The target is stage III sporulation protein AB from Faecalibacterium.

Target sequence: MSAAALRWAAAALLAVCGFCAGDARRQKLARRRRTLEQTIALLTRLRQEIAYRRTDLGQLYRTLAAEYSPGDSLGRAMKKAECFAGMQPPADLSLEEAACFAVCFGQLGRTDAGRACAQLDYYLRRFGVFLEKAREEERLSASMDRRLGLAAGAILGLLVL

Starting nanobody, numbered sequentially along its chain: EVQLVESGGGLVQPGGSLRLSCAASGRTSDINLMAWYRQAPGKGRELVAGIVNGEFTLYADSVKGRFTISRDNAKNTLYLQMNSLRPEDTAVYYCAAFGPPPPNSPVNPHTLADYWGQGTLVTVSS

Computed backbone of the complex, before any changes:
């Protein structure tokens, strides 16, 4: 491997590192999007379970908490709490998303099944709006951040040559 | 049907303190979240602090450690204690309440709140 070939390999690595650094904001937005998707999946599952009136909420909580990874923000939130009403909103969420999360789960077990399903339907629609906004923010960031990161990394790579 | 009336706004120097009050009236038994929003001139309305079912509190990062939200359930009054005020805190502060939504209600893309007060102006200036 010649010295020129080593310099070209180093320049390529710097360009890749620049691309990854420029992608950091997108990764934060992706974690938020994933947490919103998991929250919607959890609420959908709860609505189904409540609709069929198979709802010992304590047993359901323990079953569902085991299905989420402690590596995920939602999984950590579920493992810290003992019930749906005790869950703290995951840290990835924005303030308004966190408020919606706290209200939604704090109401569980306070009403009959018909009202609970209607409330869950409302919050599912609300989280759907949050998710669409998060997806758009992620798409816009990915397009811009990748271009800026690649350009910066390419400039640094040329300097190494 | 809930009516919210804010009070306690005014002019204060940087580093000063104010306490905002929001009196709630009407059918308040269904209200499970109350919150303070603010709107600076030329900017959108943003959530500042919220309290869920009397115990669970949320704060914007910009106000953590300086603002304290509380609710007196006996008086149906929401409070916001604002300490260490900065010029950036200058805004109209709105009390907001979140009730159970009616069936098929459209989702407001800008906020969760169903009920709003008239707003109270807070000016932080030397």
């Amino acid at each position: 491997m010649s010295a020129a070939a080593l310099r070209w390999a180093a320049a390529a690595l710097l360009a890749v590192c620049g691309f990854c650094a420029g992608d950091a904001r997108r990764q934060k937005l992706a974690r938020r999007r994933r947490t919103l998707e998991q929250t919607i999946a959890l609420l959908t599952r709860l609505r189904q379970e409540i609709a069929y009136r198979r709802t010992d909420l304590g047993q359901l909580y323990r079953t569902l908490a085991a299905e989420y990874s402690p590596g995920d923000s939602l999984g950590r939130a579920m493992k810290k709490a003992e019930c749906f009403a005790g869950m703290q909103p995951p840290a990835d969420l924005s303030l308004e998303e966190a408020a919606c999360f706290a209200v939604c789960f704090g109401q569980l077990g306070r009403t009959d099944a018909g009202r609970a399903c209607a409330q869950l339907d409302y919050y599912l629609r609300r989280f759907g709006v949050f998710l669409e906004k998060a997806r758009e923010e992620e798409r816009l960031s990915a397009s811009m951040d990748r271009r800026l990161g690649l350009a910066a990394g390419a400039i640094l790579g040329l300097l190494v040559l | 049907e809930v009516q919210l009336v804010e009070s306690g706004g005014g002019l204060v120097q940087p580093g000063g303190s104010l306490r905002l009050s929001c009196a709630a009236s009407g059918r308040t038994s269904d209200i499970n979240l109350m919150a303070w929003y603010r709107q600076a001139p030329g900017k959108g309305r943003e959530l500042v602090a919220g309290i869920v079912n009397g115990e669970f509190t949320l704060y914007a990062d910009s106000v953590k450690g300086r603002f304290t939200i509380s609710r007196d359930n006996a008086k149906n009054t929401l409070y916001l204690q604002m300490n260490s005020l900065r010029p950036e805190d200058t805004a109209v502060y709105y009390c907001a309440a979140f009730g159970p939504p009616p069936p098929n209600s459209p989702v407001n893309p800008h906020t969760l709140a169903d009920y709003w007060g008239q707003g109270t102006l807070v000016t932080v200036s030397s």

All structures and binding outcomes described here are computed predictions, and none comes from an experiment.

What happens when the binder takes L33D in CDR1 and V52A in CDR2?

Result: The pair is predicted to be severely damaging, so the starting design remains the parent. Binder Leu33 and Val52 rest against target Val103 and Ala102, respectively, whereas the mutant cannot be placed reliably. A charge and a smaller side chain probably suit this nonpolar patch poorly.

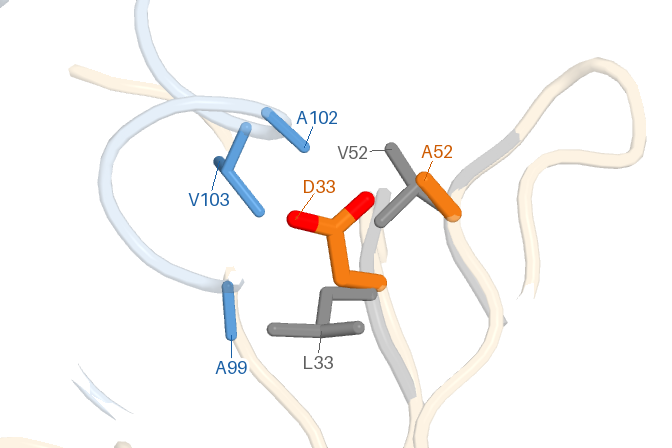
L33D and V52A are overlaid on the parent's pose near target Ala99, Ala102 and Val103, with old side chains gray, new ones orange and target residues blue. These views use one predicted model apiece and draw its polar contacts as dashes; the text counts only contacts that most of the models share.

How does the binder fare with L58F in CDR2 and T111V in CDR3?

Result: It is far less likely to bind, by the model, and neither substitution is kept. Binder Leu58 lies against target Ala98 and Ala99, while binder Thr111 grazes target Arg126. Without a dependable structure of the mutant complex, the cause is unclear.

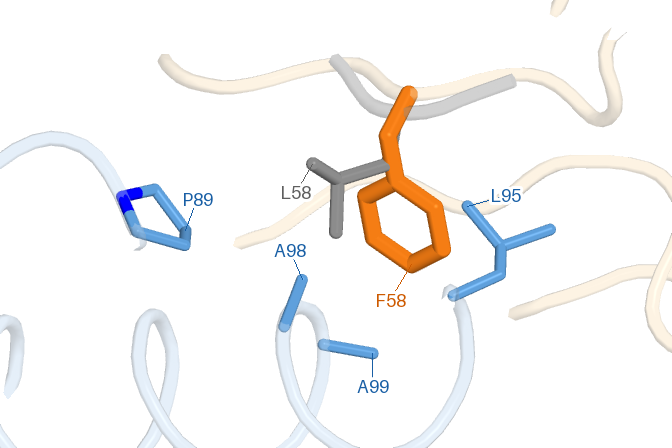
L58F is shown with target Pro89, Leu95, Ala98 and Ala99.

What do N32W in CDR1 and Y59M in CDR2 do?

Result: They are predicted to be tolerated, and the parent stays. Binder Asn32 hydrogen-bonds to target Gln107, whereas tryptophan only brushes target Gly106 and Arg110. Either residue at binder position 59 hardly reaches target Leu95. New packing of binder Leu112 against target Ala99 may offset the lost bond.

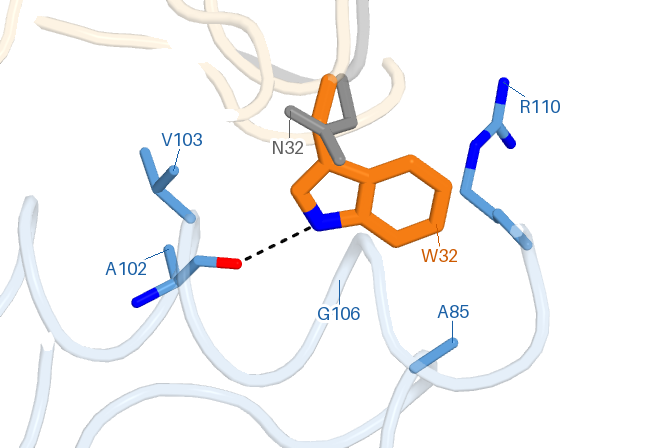
N32W appears near target Ala85, Ala102, Val103, Gly106 and Arg110, with the parent overlaid on the new pose.

What about V52F with T111E?

Result: The mutant scores about level with the parent and is set aside. Phenylalanine keeps valine's contact with target Ala102, and binder Glu111 gains a backbone hydrogen bond to target Arg126. Losses elsewhere, including the bond from binder Pro109 to target Lys133, may cancel any benefit.

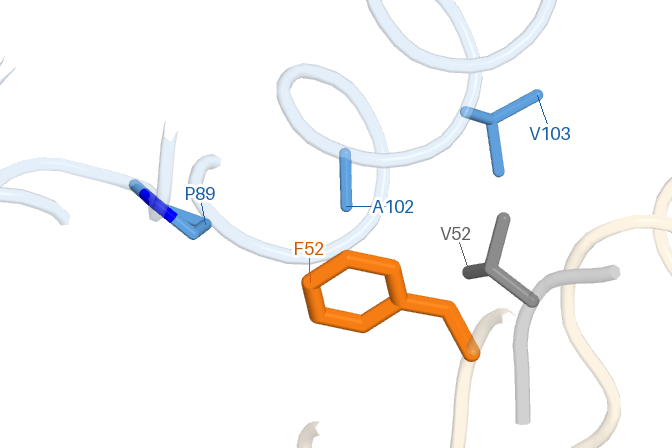
V52F is shown with target Pro89, Ala102 and Val103.

What follows from P101L and P103G, both in CDR3?

Result: The mutant is predicted to bind more tightly and becomes the parent. Binder Leu101 lies against target Tyr122 as proline did, and binder position 103, previously without a steady contact, now grazes target Arg125. Binder Asn53 gains a hydrogen bond to target Gln107, and binder Tyr37 and Leu58 add packing. Removing rigid prolines may let the loop settle, though neither substitution is tested alone.

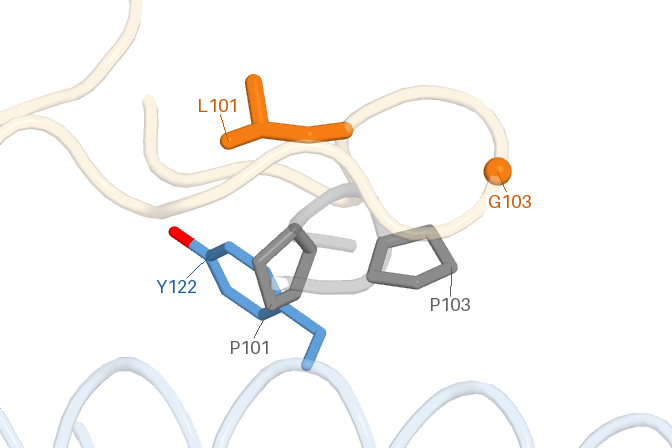
P101L and P103G appear with target Tyr122, the parent overlaid on the new pose.

What if F56L in CDR2 is combined with L101P, which restores that proline?

Result: The pair is predicted to be advantageous, giving a new parent that differs from the start by F56L and P103G. Binder Phe56 has no steady contact in the previous parent, while the smaller, more flexible leucine nestles against target Pro89. Binder position 101 still meets target Tyr122. Binder Pro100 also gains packing against target Tyr123, and binder Leu112 a backbone hydrogen bond to target Glu96. Either substitution could contribute.

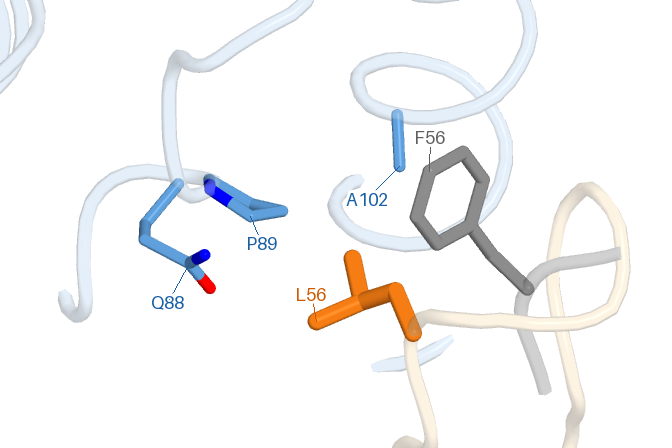
F56L is shown with target Gln88, Pro89 and Ala102.

How does CDR1 respond to N32G and L33S?

Result: They are predicted to weaken binding greatly and are dropped. Glycine gives up asparagine's contacts with target Val103 and Gln107. Serine skims target Val103, whereas leucine sits against target Ala99. The hydrogen bond from binder framework Tyr37 to target Glu96 also disappears. Such small residues probably leave the helix poorly covered.

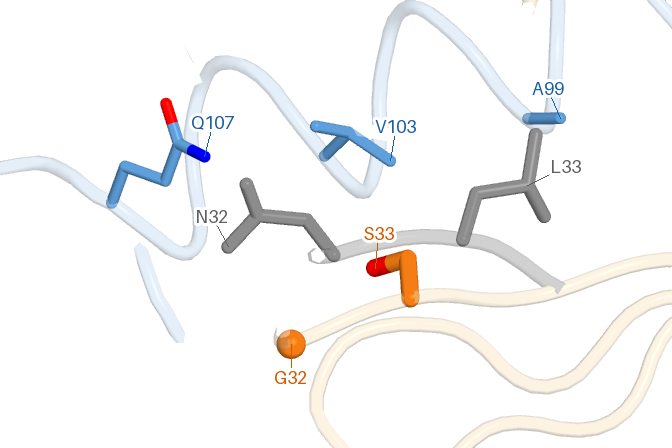
N32G and L33S are shown with target Ala99, Val103 and Gln107.

What is the effect of P101Y and V107W in CDR3?

Result: The mutant scores far below the parent, which is retained. Binder Tyr101 loses proline's packing against target Tyr122. Binder Val107 fits against target Tyr122, Arg125 and Arg126, but tryptophan keeps only Arg126. Backbone bonds to target Arg125 and Glu96 vanish too, suggesting that the added bulk displaces the loop.

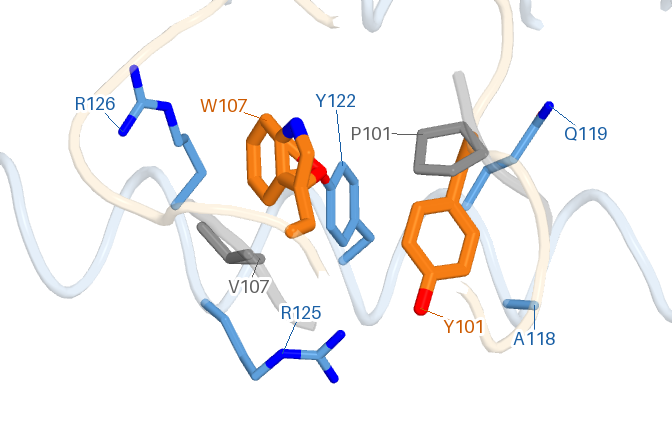
V107W and P101Y appear near target Ala118, Gln119, Tyr122, Arg125 and Arg126, with the parent overlaid on the new pose.

How do V107L and N108D compare with the parent?

Result: This mutant is predicted to bind much more weakly and is discarded. Of valine's partners, leucine retains only target Tyr122. Aspartate loses the backbone hydrogen bond that binder Asn108 makes to target Arg126, and forms no salt bridge despite its complementary charge.

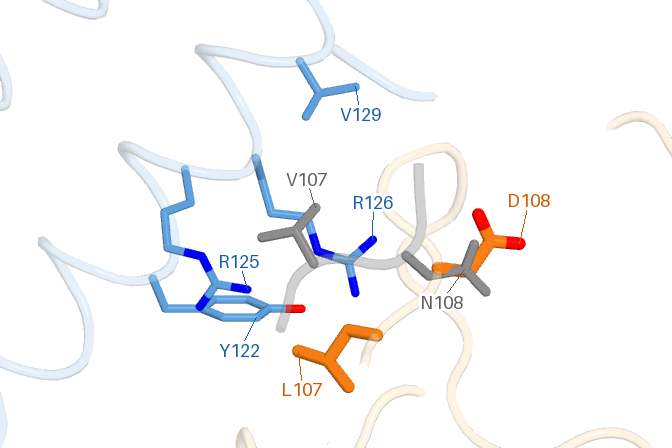
V107L and N108D are shown with target Tyr122, Arg125, Arg126 and Val129.

What happens with P101G and S105G in CDR3?

Result: Predicted binding is about unchanged, and the parent stays. Binder position 101 trades packing against target Tyr122 for a backbone hydrogen bond to target Gln119. Binder Gly105 preserves serine's backbone bond to target Arg125, so the hydroxyl appears dispensable.

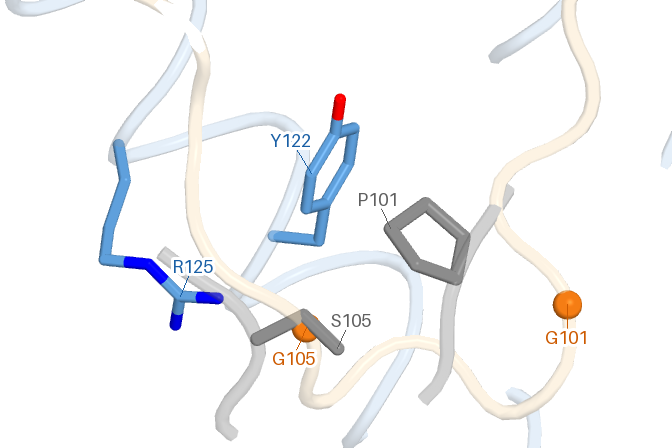
S105G and P101G are shown with target Tyr122 and Arg125.

Further along CDR3, what do T111N and L112Y do?

Result: They are predicted to be highly damaging and are not kept. Binder Asn111 preserves the backbone bond to target Arg126. Tyrosine contacts target Glu96 and Arg126 but loses leucine's packing against target Ala99 and Cys100, perhaps because its ring is too large there. A new salt bridge from binder Asp30 to target Arg115 does not compensate.

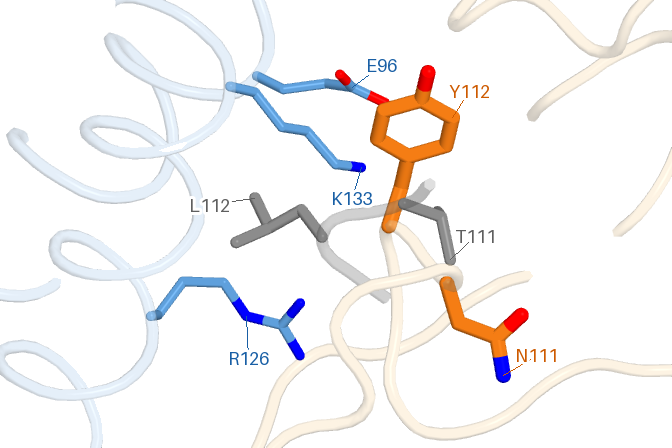
L112Y and T111N appear near target Glu96, Arg126 and Lys133, with the parent overlaid on the new pose.

What comes of G103R with V107I?

Result: The pair is predicted to be tolerated, without displacing the parent. Isoleucine retains valine's contacts with target Tyr122, Arg125 and Arg126, possibly because both branch next to the backbone, unlike leucine or tryptophan. Arginine loses glycine's backbone bond to target Arg125 and only brushes target Ala118, at little apparent cost.

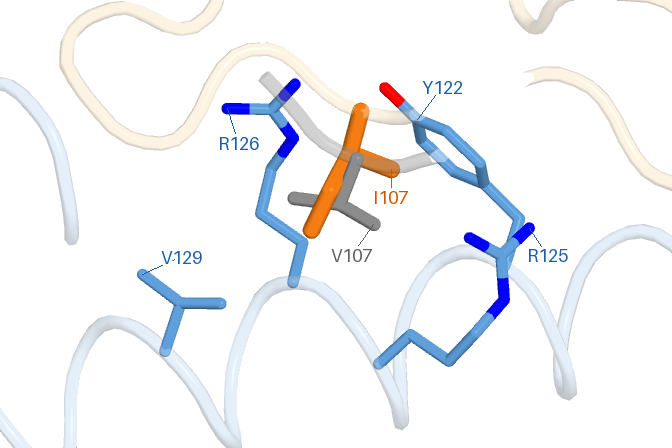
V107I is shown with target Tyr122, Arg125, Arg126 and Val129.

What if N32G is paired with L33F?

Result: The mutant is less likely to bind, by the model, and is dropped. Phenylalanine covers target Val103 as well as Ala99, but glycine loses the hydrogen bond to target Gln107. CDR3 contacts with target Tyr123 and Glu96 are also lost, so the larger ring may shift how the binder sits.

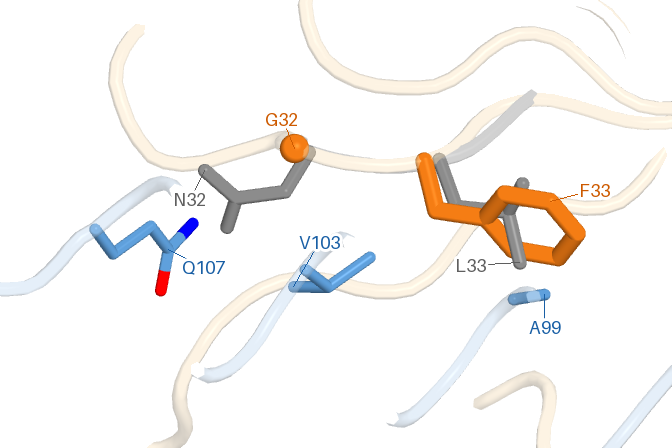
L33F and N32G are shown with target Ala99, Val103 and Gln107.

How does the binder fare with S105A and L112V?

Result: It scores below the parent, which stays. Alanine lacks serine's backbone bond to target Arg125. Valine contacts target Glu96 and Arg126 but, like tyrosine, misses target Ala99 and Cys100. Leucine's shape seems to matter here as well as its nonpolar character.

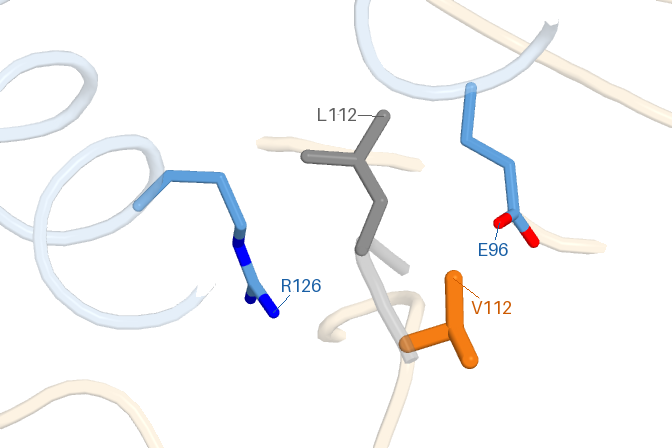
L112V appears near target Glu96 and Arg126, with the parent overlaid on the new pose.

What does L58F do alongside T111Y?

Result: The pair is predicted to weaken binding and is set aside. Phenylalanine extends beyond target Ala98 and Ala99 to Pro89, Leu95 and Ala102, but binder Leu56 loses its hold on target Pro89. Binder Tyr111 gives up the backbone bond to target Arg126. Broader contact at one position may come at a neighbor's expense.

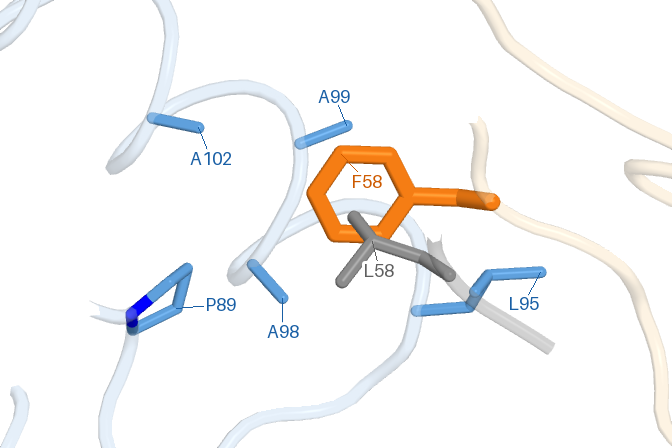
L58F is shown with target Pro89, Leu95, Ala98, Ala99 and Ala102.

What about P106N and T111V in CDR3?

Result: The mutant is predicted to bind more weakly and is not kept. Asparagine loses proline's faint contact with target Tyr122, and valine loses threonine's backbone bond to target Arg126. Backbone bonds from binder Asn108, Pro109 and Leu112 also disappear, suggesting a change in loop shape.

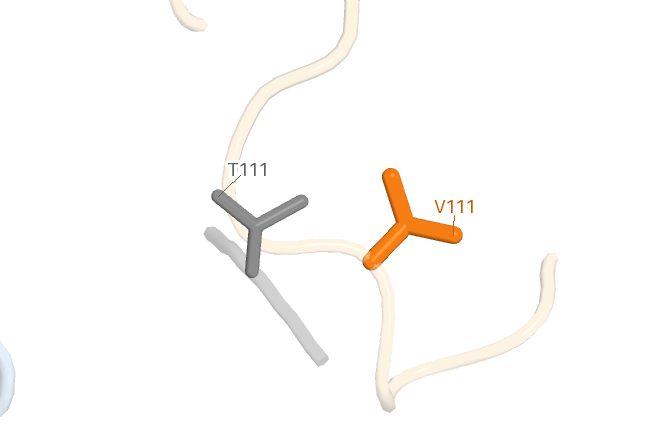
T111V appears with the parent overlaid on the new pose and no target residue close enough to draw.

What happens when N32G accompanies N53D in CDR2?

Result: The mutant scores about the same as the parent, which is retained. Glycine again loses the hydrogen bond to target Gln107. Binder Asn53 only skims target Ala102 and Gly106, whereas aspartate forms a salt bridge with target Arg110. That bridge may offset the loss, or N32G may simply cost little.

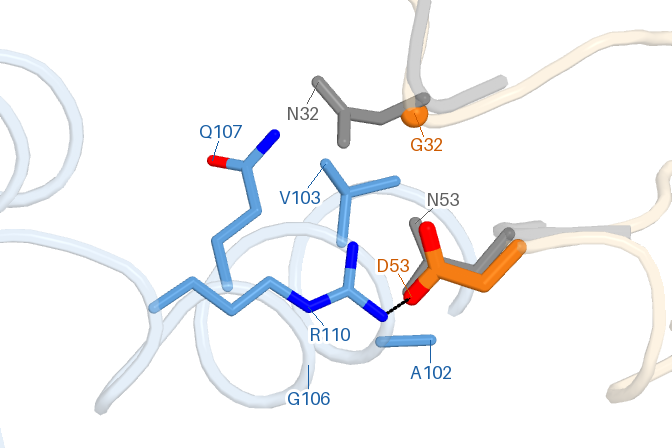
N32G and N53D are shown with target Ala102, Val103, Gly106, Gln107 and Arg110.

Which design ranks best overall?

The nanobody carrying F56L and P103G scores far above the start, and its interface is modelled with confidence.

Final sequence: EVQLVESGGGLVQPGGSLRLSCAASGRTSDINLMAWYRQAPGKGRELVAGIVNGELTLYADSVKGRFTISRDNAKNTLYLQMNSLRPEDTAVYYCAAFGPPPGNSPVNPHTLADYWGQGTLVTVSS

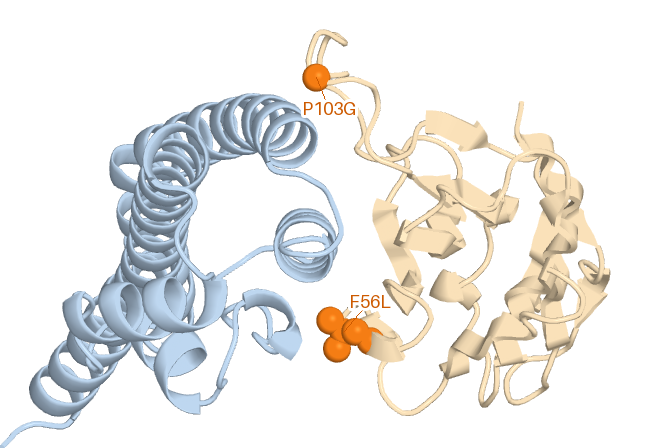
The whole final complex shows the target in pale blue and the binder in pale orange, with orange spheres marking F56L and P103G.

What does this target want from a binder?

The predictions favor medium-sized nonpolar side chains along the target helix spanning Leu95 to Val103, supplied by binder Leu33, Leu47, Val52, Leu58 and Leu112, with binder Leu56 against the target's loop residue Pro89. Polar side chains flank this patch: binder Tyr37 bonds to target Glu96, and the more replaceable binder Asn32 to target Gln107.

In CDR3, they favor binder Phe98, Pro100 and Pro101 covering target Tyr122 and Tyr123, and valine or isoleucine at binder position 107. The loop's backbone bonds to target Arg125, Arg126 and Lys133, so residues that preserve its shape appear preferable. Glycine or arginine serves at binder position 103, and serine or glycine at 105.

The predictions disfavor mutants with aspartate, serine or phenylalanine at binder position 33, phenylalanine at 58, leucine or tryptophan at 107, valine or tyrosine at 111, and tyrosine or valine at 112. Because every mutant pairs substitutions, each preference at a single position remains an inference.